# Fitting a minibinder's sheet to a bacterial antitoxin

The starting design is a 78-residue minibinder that lays three strands across the helices of its target, the antitoxin component of a Bifidobacterium toxin-antitoxin system.

Target sequence: MQRRYADQRFRDDTNLIRLAEHLARASRDANAVASAQELEADYMRFNSVAMDMVQAQEAVRKLSDGFLEEVPQLPWHELRGLRNAIVHEYDEIDPDALYVTATVDVPRLLAQLQPYLDAIED

Starting binder: MSRSSDGRLFLFINRDGGSYVALAEYTTPRKTVFVAFMIKGLEELIEKAREFLSKFSGDEELIEELIEEALEKLERRQ

Co-folded model of the target and the binder:
Amino acid sequence: MQRRYADQRFRDDTNLIRLAEHLARASRDANAVASAQELEADYMRFNSVAMDMVQAQEAVRKLSDGFLEEVPQLPWHELRGLRNAIVHEYDEIDPDALYVTATVDVPRLLAQLQPYLDAIED
Amino acid sequence: MSRSSDGRLFLFINRDGGSYVALAEYTTPRKTVFVAFMIKGLEELIEKAREFLSKFSGDEELIEELIEEALEKLERRQ
Repeated sequence: MQRRYADQRFRDDTNLIRLAEHLARASRDANAVASAQELEADYMRFNSVAMDMVQAQEAVRKLSDGFLEEVPQLPWHELRGLRNAIVHEYDEIDPDALYVTATVDVPRLLAQLQPYLDAIED
Repeated sequence: MSRSSDGRLFLFINRDGGSYVALAEYTTPRKTVFVAFMIKGLEELIEKAREFLSKFSGDEELIEELIEEALEKLERRQ
């Protein structure tokens, strides 16, 4: 890392941590119930998981293009599309998609992020 | 669900294709510490999750209850 890049690296690290925290919270909360039906019936949990997915996507938007280019092996298309993965047409949340995304895709994404998160927390 | 001396422990395990994924957490009001795994072998994944959780709690019975609960939920999702 060059010195001139240090301020951008700090902002990218901060947003990567925020991304991971929202994903982890969404996944934990979704995994407390056993099905998309149970998730939808628990209205407050349903909305909390959905909001964490939106906030995760917002954190991805704030990552610099330079960071994305330095780590091309991460699934940036999937990360950028987190909100689109959980909605139907007209931005209506799909409970089945939300549950599968939060309980399967998100843990996989977090596992892929883990080496880069570890590098921040020296 | 479960408490250590000053926080909560959490573990879930799920299947993703030919592998397993897991999220293990230690959460206090001030912070969350977590680790995520994707591992082909369920037994290896359980051992790594146990190792992480043991950093935050010496209550071995509590940790095994978390693992048992996670495995029961995994079976119900199949």

The binder's first two strands cover the target around Arg28, Asn31, Pro107 and Arg108. Its third strand lies along a largely nonpolar patch around Leu110, and its second helix reaches Asn31.

Nothing here is measured: both the structures and the effects of edits are computed predictions. Each round edits the best design so far, the parent sequence, and is compared with it.

## The second helix and the sheet beside it

Round 1 changes arginine 77 to isoleucine and is predicted to be deleterious. From the binder's second helix, arginine hydrogen-bonds to the target's Asn31. The variant has no reliable placement on the target, perhaps because isoleucine lacks both reach and a polar tip.

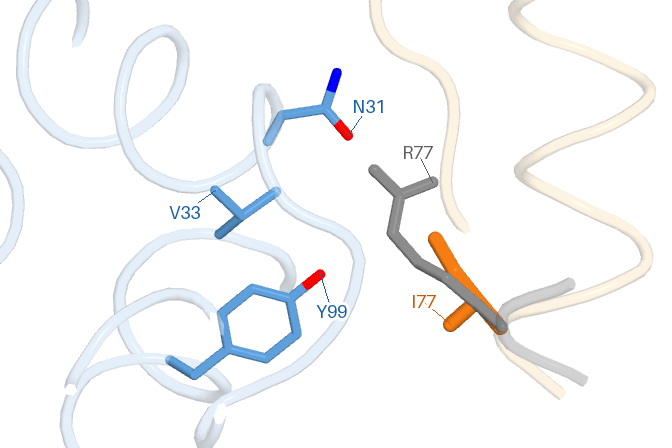
Arginine 77 to isoleucine, with the old side chain in gray, the new one in orange and the target's Asn31, Val33 and Tyr99 in blue. Only one of the repeated predictions is pictured each time, with dashes for its possible hydrogen bonds; the text counts only contacts that most of the models share.

Round 2 pairs phenylalanine 34 to valine with alanine 36 to lysine, and comes out far behind in the prediction. On the third strand, Phe34 covers the target's Ala20, Ala24, Leu110 and Leu117, while Ala36 nestles against Leu110 and Ala111. The variant's docking is uncertain. Lost nonpolar surface or crowding by lysine could each be responsible.

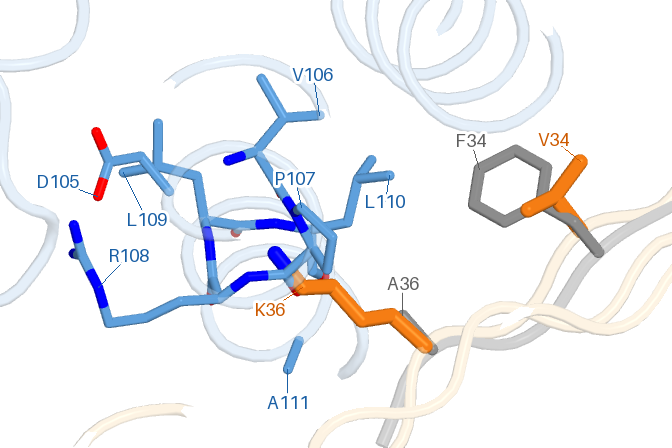
Phenylalanine 34 to valine and alanine 36 to lysine, laid onto the parent's pose near target Pro107, Leu110 and Ala111.

With glutamate 25 to alanine in round 3, the modelled interface deteriorates sharply. This second-strand glutamate rests against the target's Arg28 and forms a salt bridge with it. Alanine is probably too short and nonpolar to engage this surface, and no convincing complex emerges.

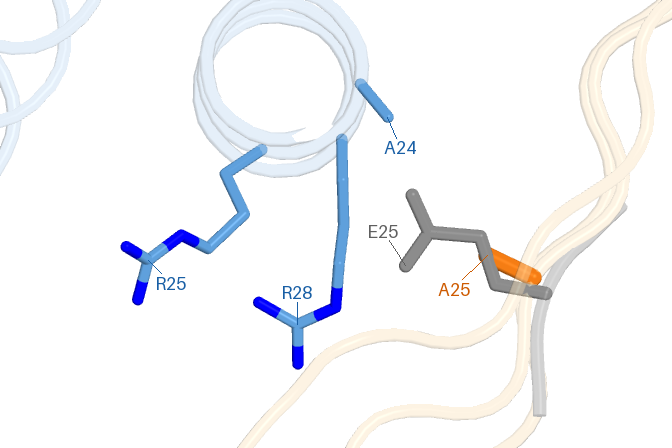
Glutamate 25 to alanine beside target Ala24, Arg25 and Arg28.

Round 4, lysine 73 to tyrosine, is predicted to be strongly deleterious. The lysine, in the second helix, only grazes the target's Asn31, yet the variant cannot be placed with confidence. The contacts do not explain so large an effect.

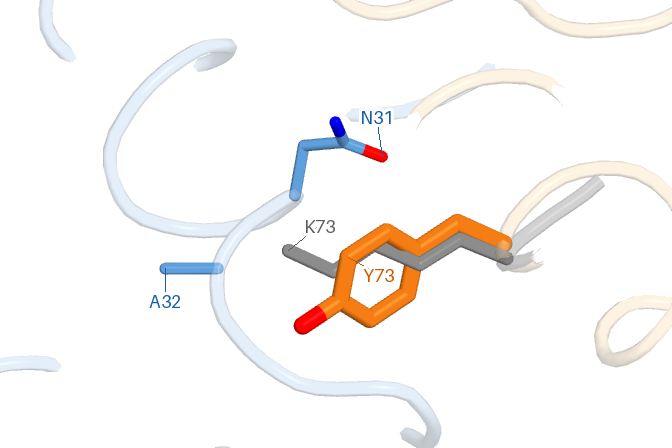
Lysine 73 to tyrosine near target Asn31 and Ala32.

## Across the face of the sheet

Round 5 changes phenylalanine 12 to serine, and the modelled interface improves greatly. The first-strand ring lies against the target's Ser27, Asn31 and Pro107, whereas serine touches Asn31 and hydrogen-bonds to it. Its binder neighbours gain too: Phe10 now meets Asn31, and Asn14 hydrogen-bonds to Asn31 and rests on Thr103. A small hydroxyl side chain plausibly lets the strand settle against this polar spot. Ser12 joins the parent sequence.

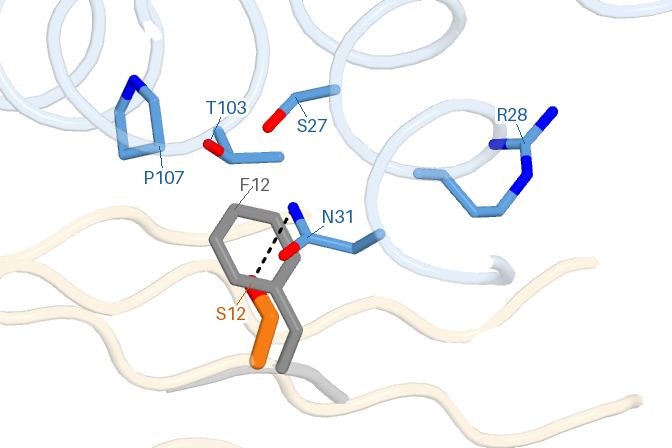
Phenylalanine 12 to serine among target Ser27, Asn31, Thr103 and Pro107.

Glutamate 25 to glutamine, in round 6, is predicted to be neutral. Glutamine gives up the salt bridge to the target's Arg28, instead touching Ala24 and hydrogen-bonding to its backbone. The binder's Asp16 and Leu23 gain packing, while Ser12 and Asn14 lose their hydrogen bonds to target Asn31. A long polar side chain can apparently compensate for the missing charge. The parent keeps glutamate.

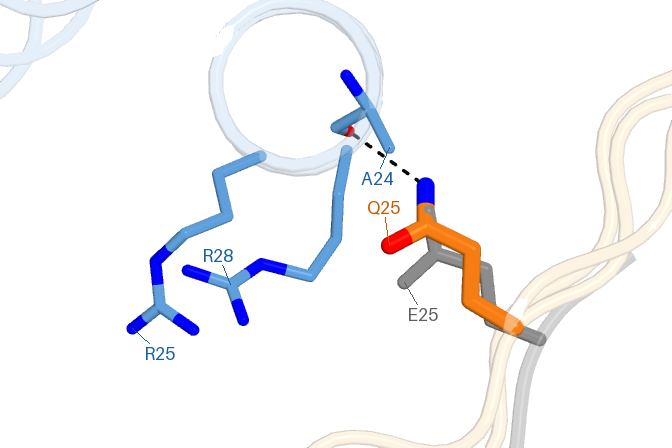
Glutamate 25 to glutamine beside target Ala24 and Arg28.

Round 7 combines alanine 22 to tyrosine with phenylalanine 34 to methionine, and falls far behind in the prediction. Ala22, on the second strand, hardly reaches the target's Pro107, while Phe34 covers Ala20, Ala24 and Leu110. No dependable arrangement remains. Tyrosine may be too bulky, or flexible methionine a poor substitute for a ring, but the effects cannot be separated.

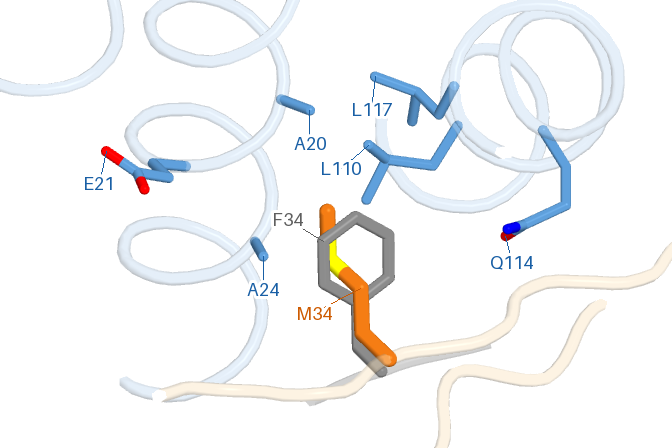
Phenylalanine 34 to methionine by target Ala20, Ala24, Leu110 and Leu117.

In round 8, asparagine 14 to tryptophan, the modelled interface deteriorates badly. On the first strand, asparagine links the target's Asn31 and the backbone of Thr103 through hydrogen bonds. A large indole probably cannot reproduce that compact bridge, and the binder's position becomes uncertain.

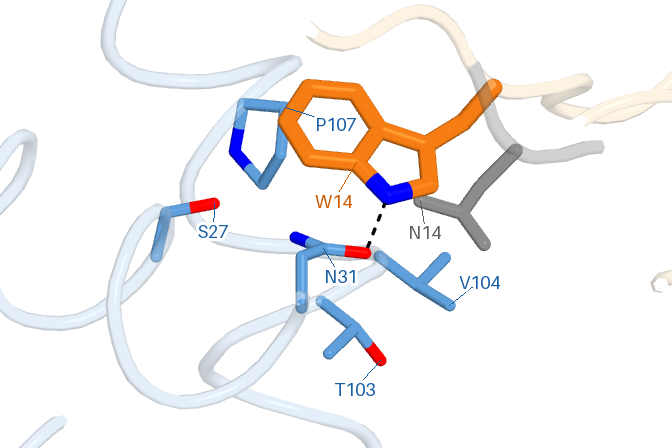
Asparagine 14 to tryptophan near target Asn31, Thr103 and Val104.

Round 9 turns alanine 36 to glycine and comes out about level in the prediction. Alanine sits against the target's Leu110 and Ala111, its backbone hydrogen-bonded to Gln114. Glycine only brushes them, but the binder's Leu23 picks up target Ser27 and its Phe34 picks up Glu21, which may offset the loss. Alanine stays.

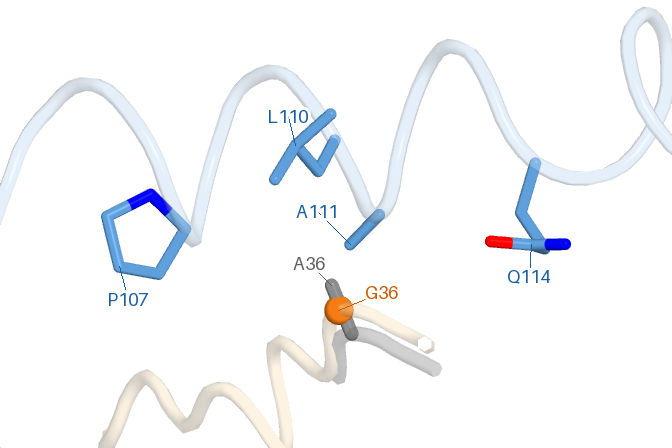
Alanine 36 to glycine facing target Leu110, Ala111 and Gln114.

Phenylalanine 34 to proline, in round 10, is predicted to be deleterious. Proline keeps contact with the target's Ala24 but loses Ala20 and Leu110. The binder's Leu23 gains packing, while its Phe10 leaves target Asn31. The ring's broad nonpolar surface seems to matter, and proline may also distort the strand.

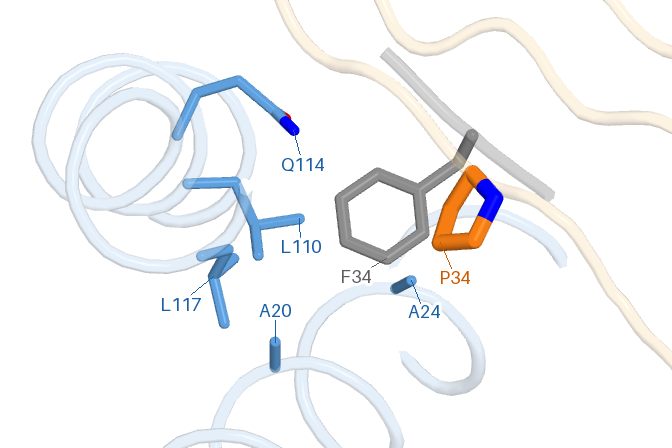
Phenylalanine 34 to proline by target Ala20, Ala24 and Leu110.

Round 11 changes glutamate 25 to lysine and comes out far behind in the prediction. The salt-bridge partner of the target's Arg28 becomes a positive charge itself, and the variant finds no trustworthy fit. Since uncharged glutamine is tolerated, repulsion is a likely cause.

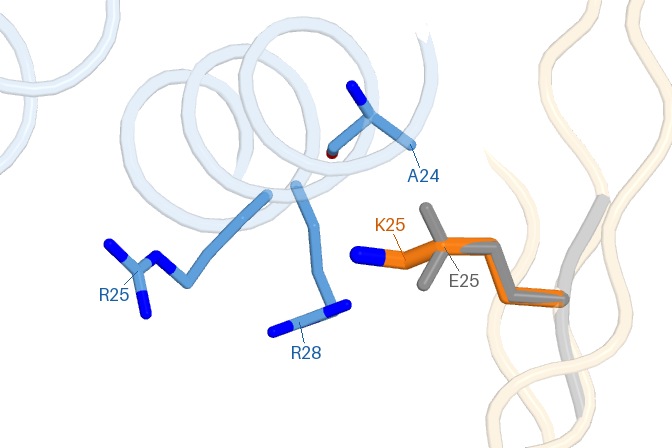
Glutamate 25 to lysine, laid onto the parent's pose beside target Arg25 and Arg28.

## The rim and the nonpolar patch

Round 12, valine 35 to arginine, is predicted to be beneficial. From the third strand, valine scarcely reaches the target's Gln114. Arginine lies along that residue and forms a salt bridge with Asp118, so its length and charge both appear useful. Arg35 is carried forward.

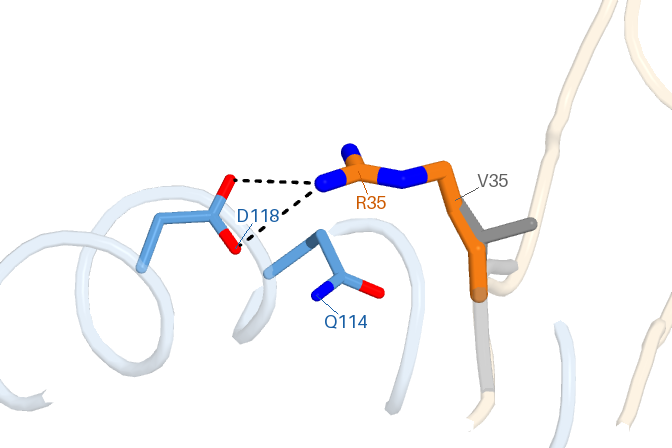
Valine 35 to arginine with target Gln114 and Asp118.

Arginine 77 to tyrosine, in round 13, leaves the modelled interface about as good as before. In the current parent, arginine hydrogen-bonds to the target's Asn31, Tyr99 and Val33 backbone. Tyrosine instead leans on Ala34, while the binder's Lys73 takes up a bond to the Val33 backbone. The exchange seems to balance out, and arginine is retained.

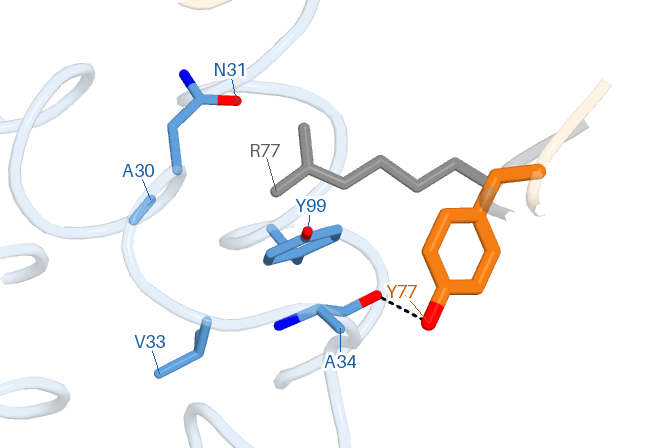
Arginine 77 to tyrosine among target Asn31, Val33, Ala34 and Tyr99.

Round 14 changes alanine 36 to tryptophan, and the modelled interface deteriorates severely. Alanine's methyl group fits closely against the target's Leu110 and Ala111, and with tryptophan the docking is unresolved. Given that glycine is tolerated, a lack of room is the natural inference.

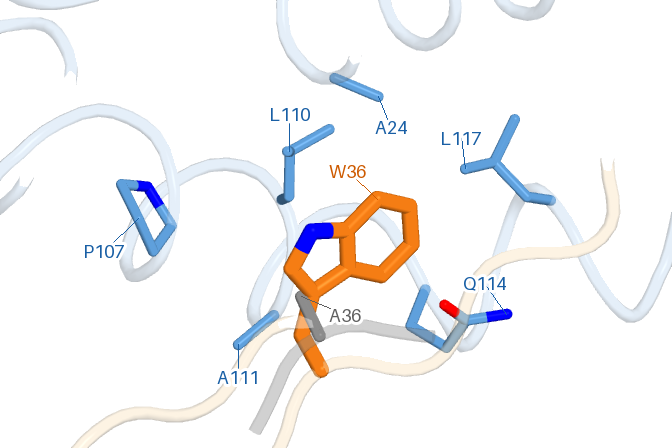
Alanine 36 to tryptophan facing target Leu110, Ala111 and Gln114.

Round 15 brings leucine 23 to aspartate together with arginine 76 to methionine, a pair predicted to be strongly deleterious. Second-strand Leu23 rests on the target's Ala24 and Ser27, while helical Arg76 just skims Ala34. The variant has no clear seat on the target. Burying a charge at position 23 could be costly, though neither edit is tested alone.

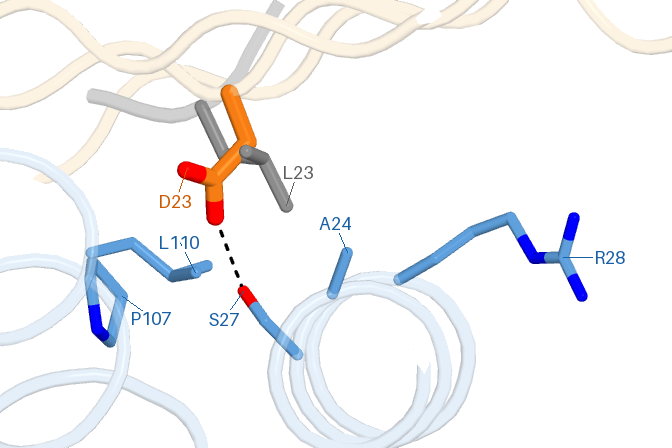
Leucine 23 to aspartate among target Ala24, Ser27 and Leu110.

## Around the target's Arg28 and Tyr99

Round 16 combines glycine 18 to aspartate with threonine 27 to valine, and comes out ahead in the prediction. Position 18, in a loop, has no persistent target contact before or after. On the second strand, valine presses against the target's Arg28, which threonine only brushes, and the binder's Leu23 gains contact with Leu110. Replacing a hydroxyl with a methyl may suit arginine's hydrocarbon stem, but the credit belongs to the pair. Both edits enter the parent sequence.

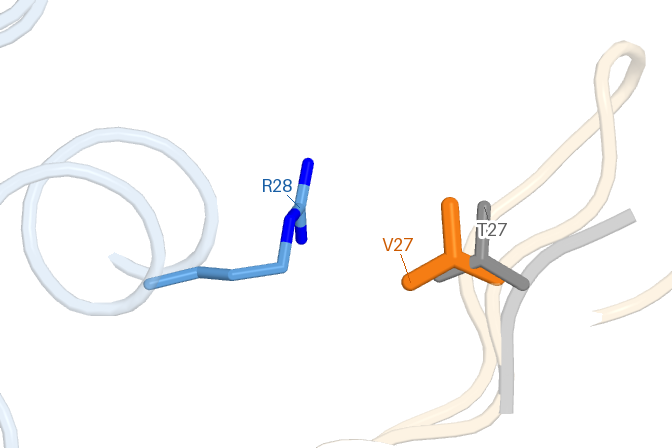
Threonine 27 to valine beside target Arg28.

Phenylalanine 10 to asparagine, in round 17, is predicted to be neutral. Either side chain lies against the target's Arg28 from the first strand, suggesting that a ring is optional. The variant also brings the binder's Arg8 near the like-charged Arg28. Phe10 stays.

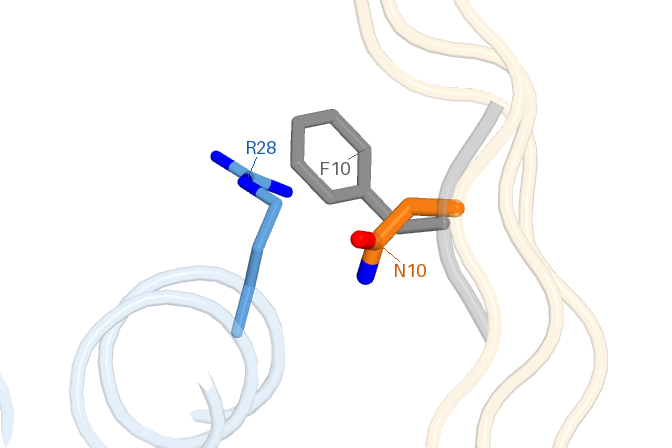
Phenylalanine 10 to asparagine beside target Arg28.

Round 18 pairs methionine 1 to glycine with arginine 77 to lysine, and roughly ties in the prediction. Neither residue at position 1 makes lasting target contact. Lysine touches and hydrogen-bonds to the target's Tyr99 but lacks arginine's bonds to Asn31 and Val33, so those look dispensable here. Neither edit is kept.

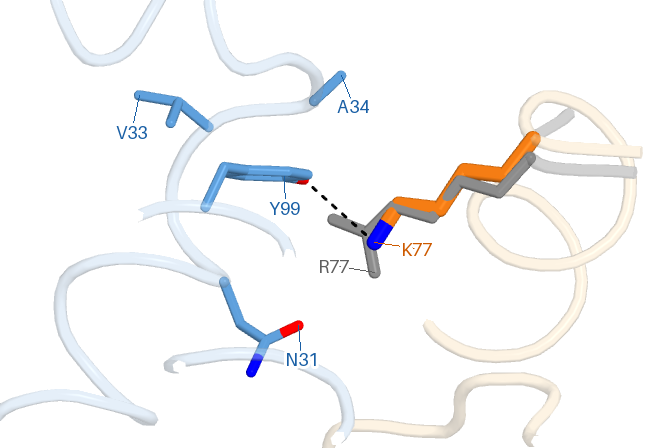
Arginine 77 to lysine near target Asn31, Val33 and Tyr99.

## The whole interface

The best design is the one from round 16, far ahead of the start in the prediction. It carries phenylalanine 12 to serine, glycine 18 to aspartate, threonine 27 to valine and valine 35 to arginine.

Final binder: MSRSSDGRLFLSINRDGDSYVALAEYVTPRKTVFRAFMIKGLEELIEKAREFLSKFSGDEELIEELIEEALEKLERRQ

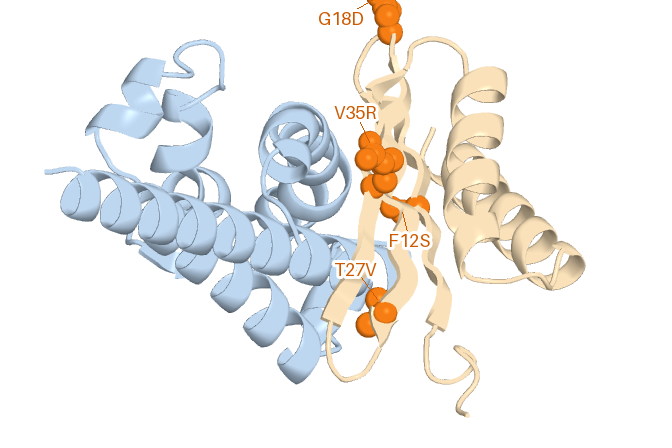
The final complex, with the target in pale blue, the binder in pale orange and side chains that differ from the start as orange spheres.

The predictions favor a sheet that matches the target patch by patch. Over the target's nonpolar Ala20, Ala24, Leu110 and Ala111, that means a broad ring at binder position 34, a very small residue at 36 and probably a hydrophobic one at 23. Near the target's Asn31, they favor compact hydrogen-bonding side chains, Ser12 and Asn14.

Among the target's charged residues, Asp118 pairs with arginine at binder position 35. Arg28 suits glutamate at 25, with glutamine a comparable alternative, and possibly valine at 27. The binder's Asp16, Val21 and Met38 meet target Arg108 but remain untested. At binder position 77, long side chains with polar tips fare about equally.

The predictions argue against bulk at binder positions 12, 14 and 36, alanine or a positive charge at 25, proline at 34, tyrosine at 73 and isoleucine at 77.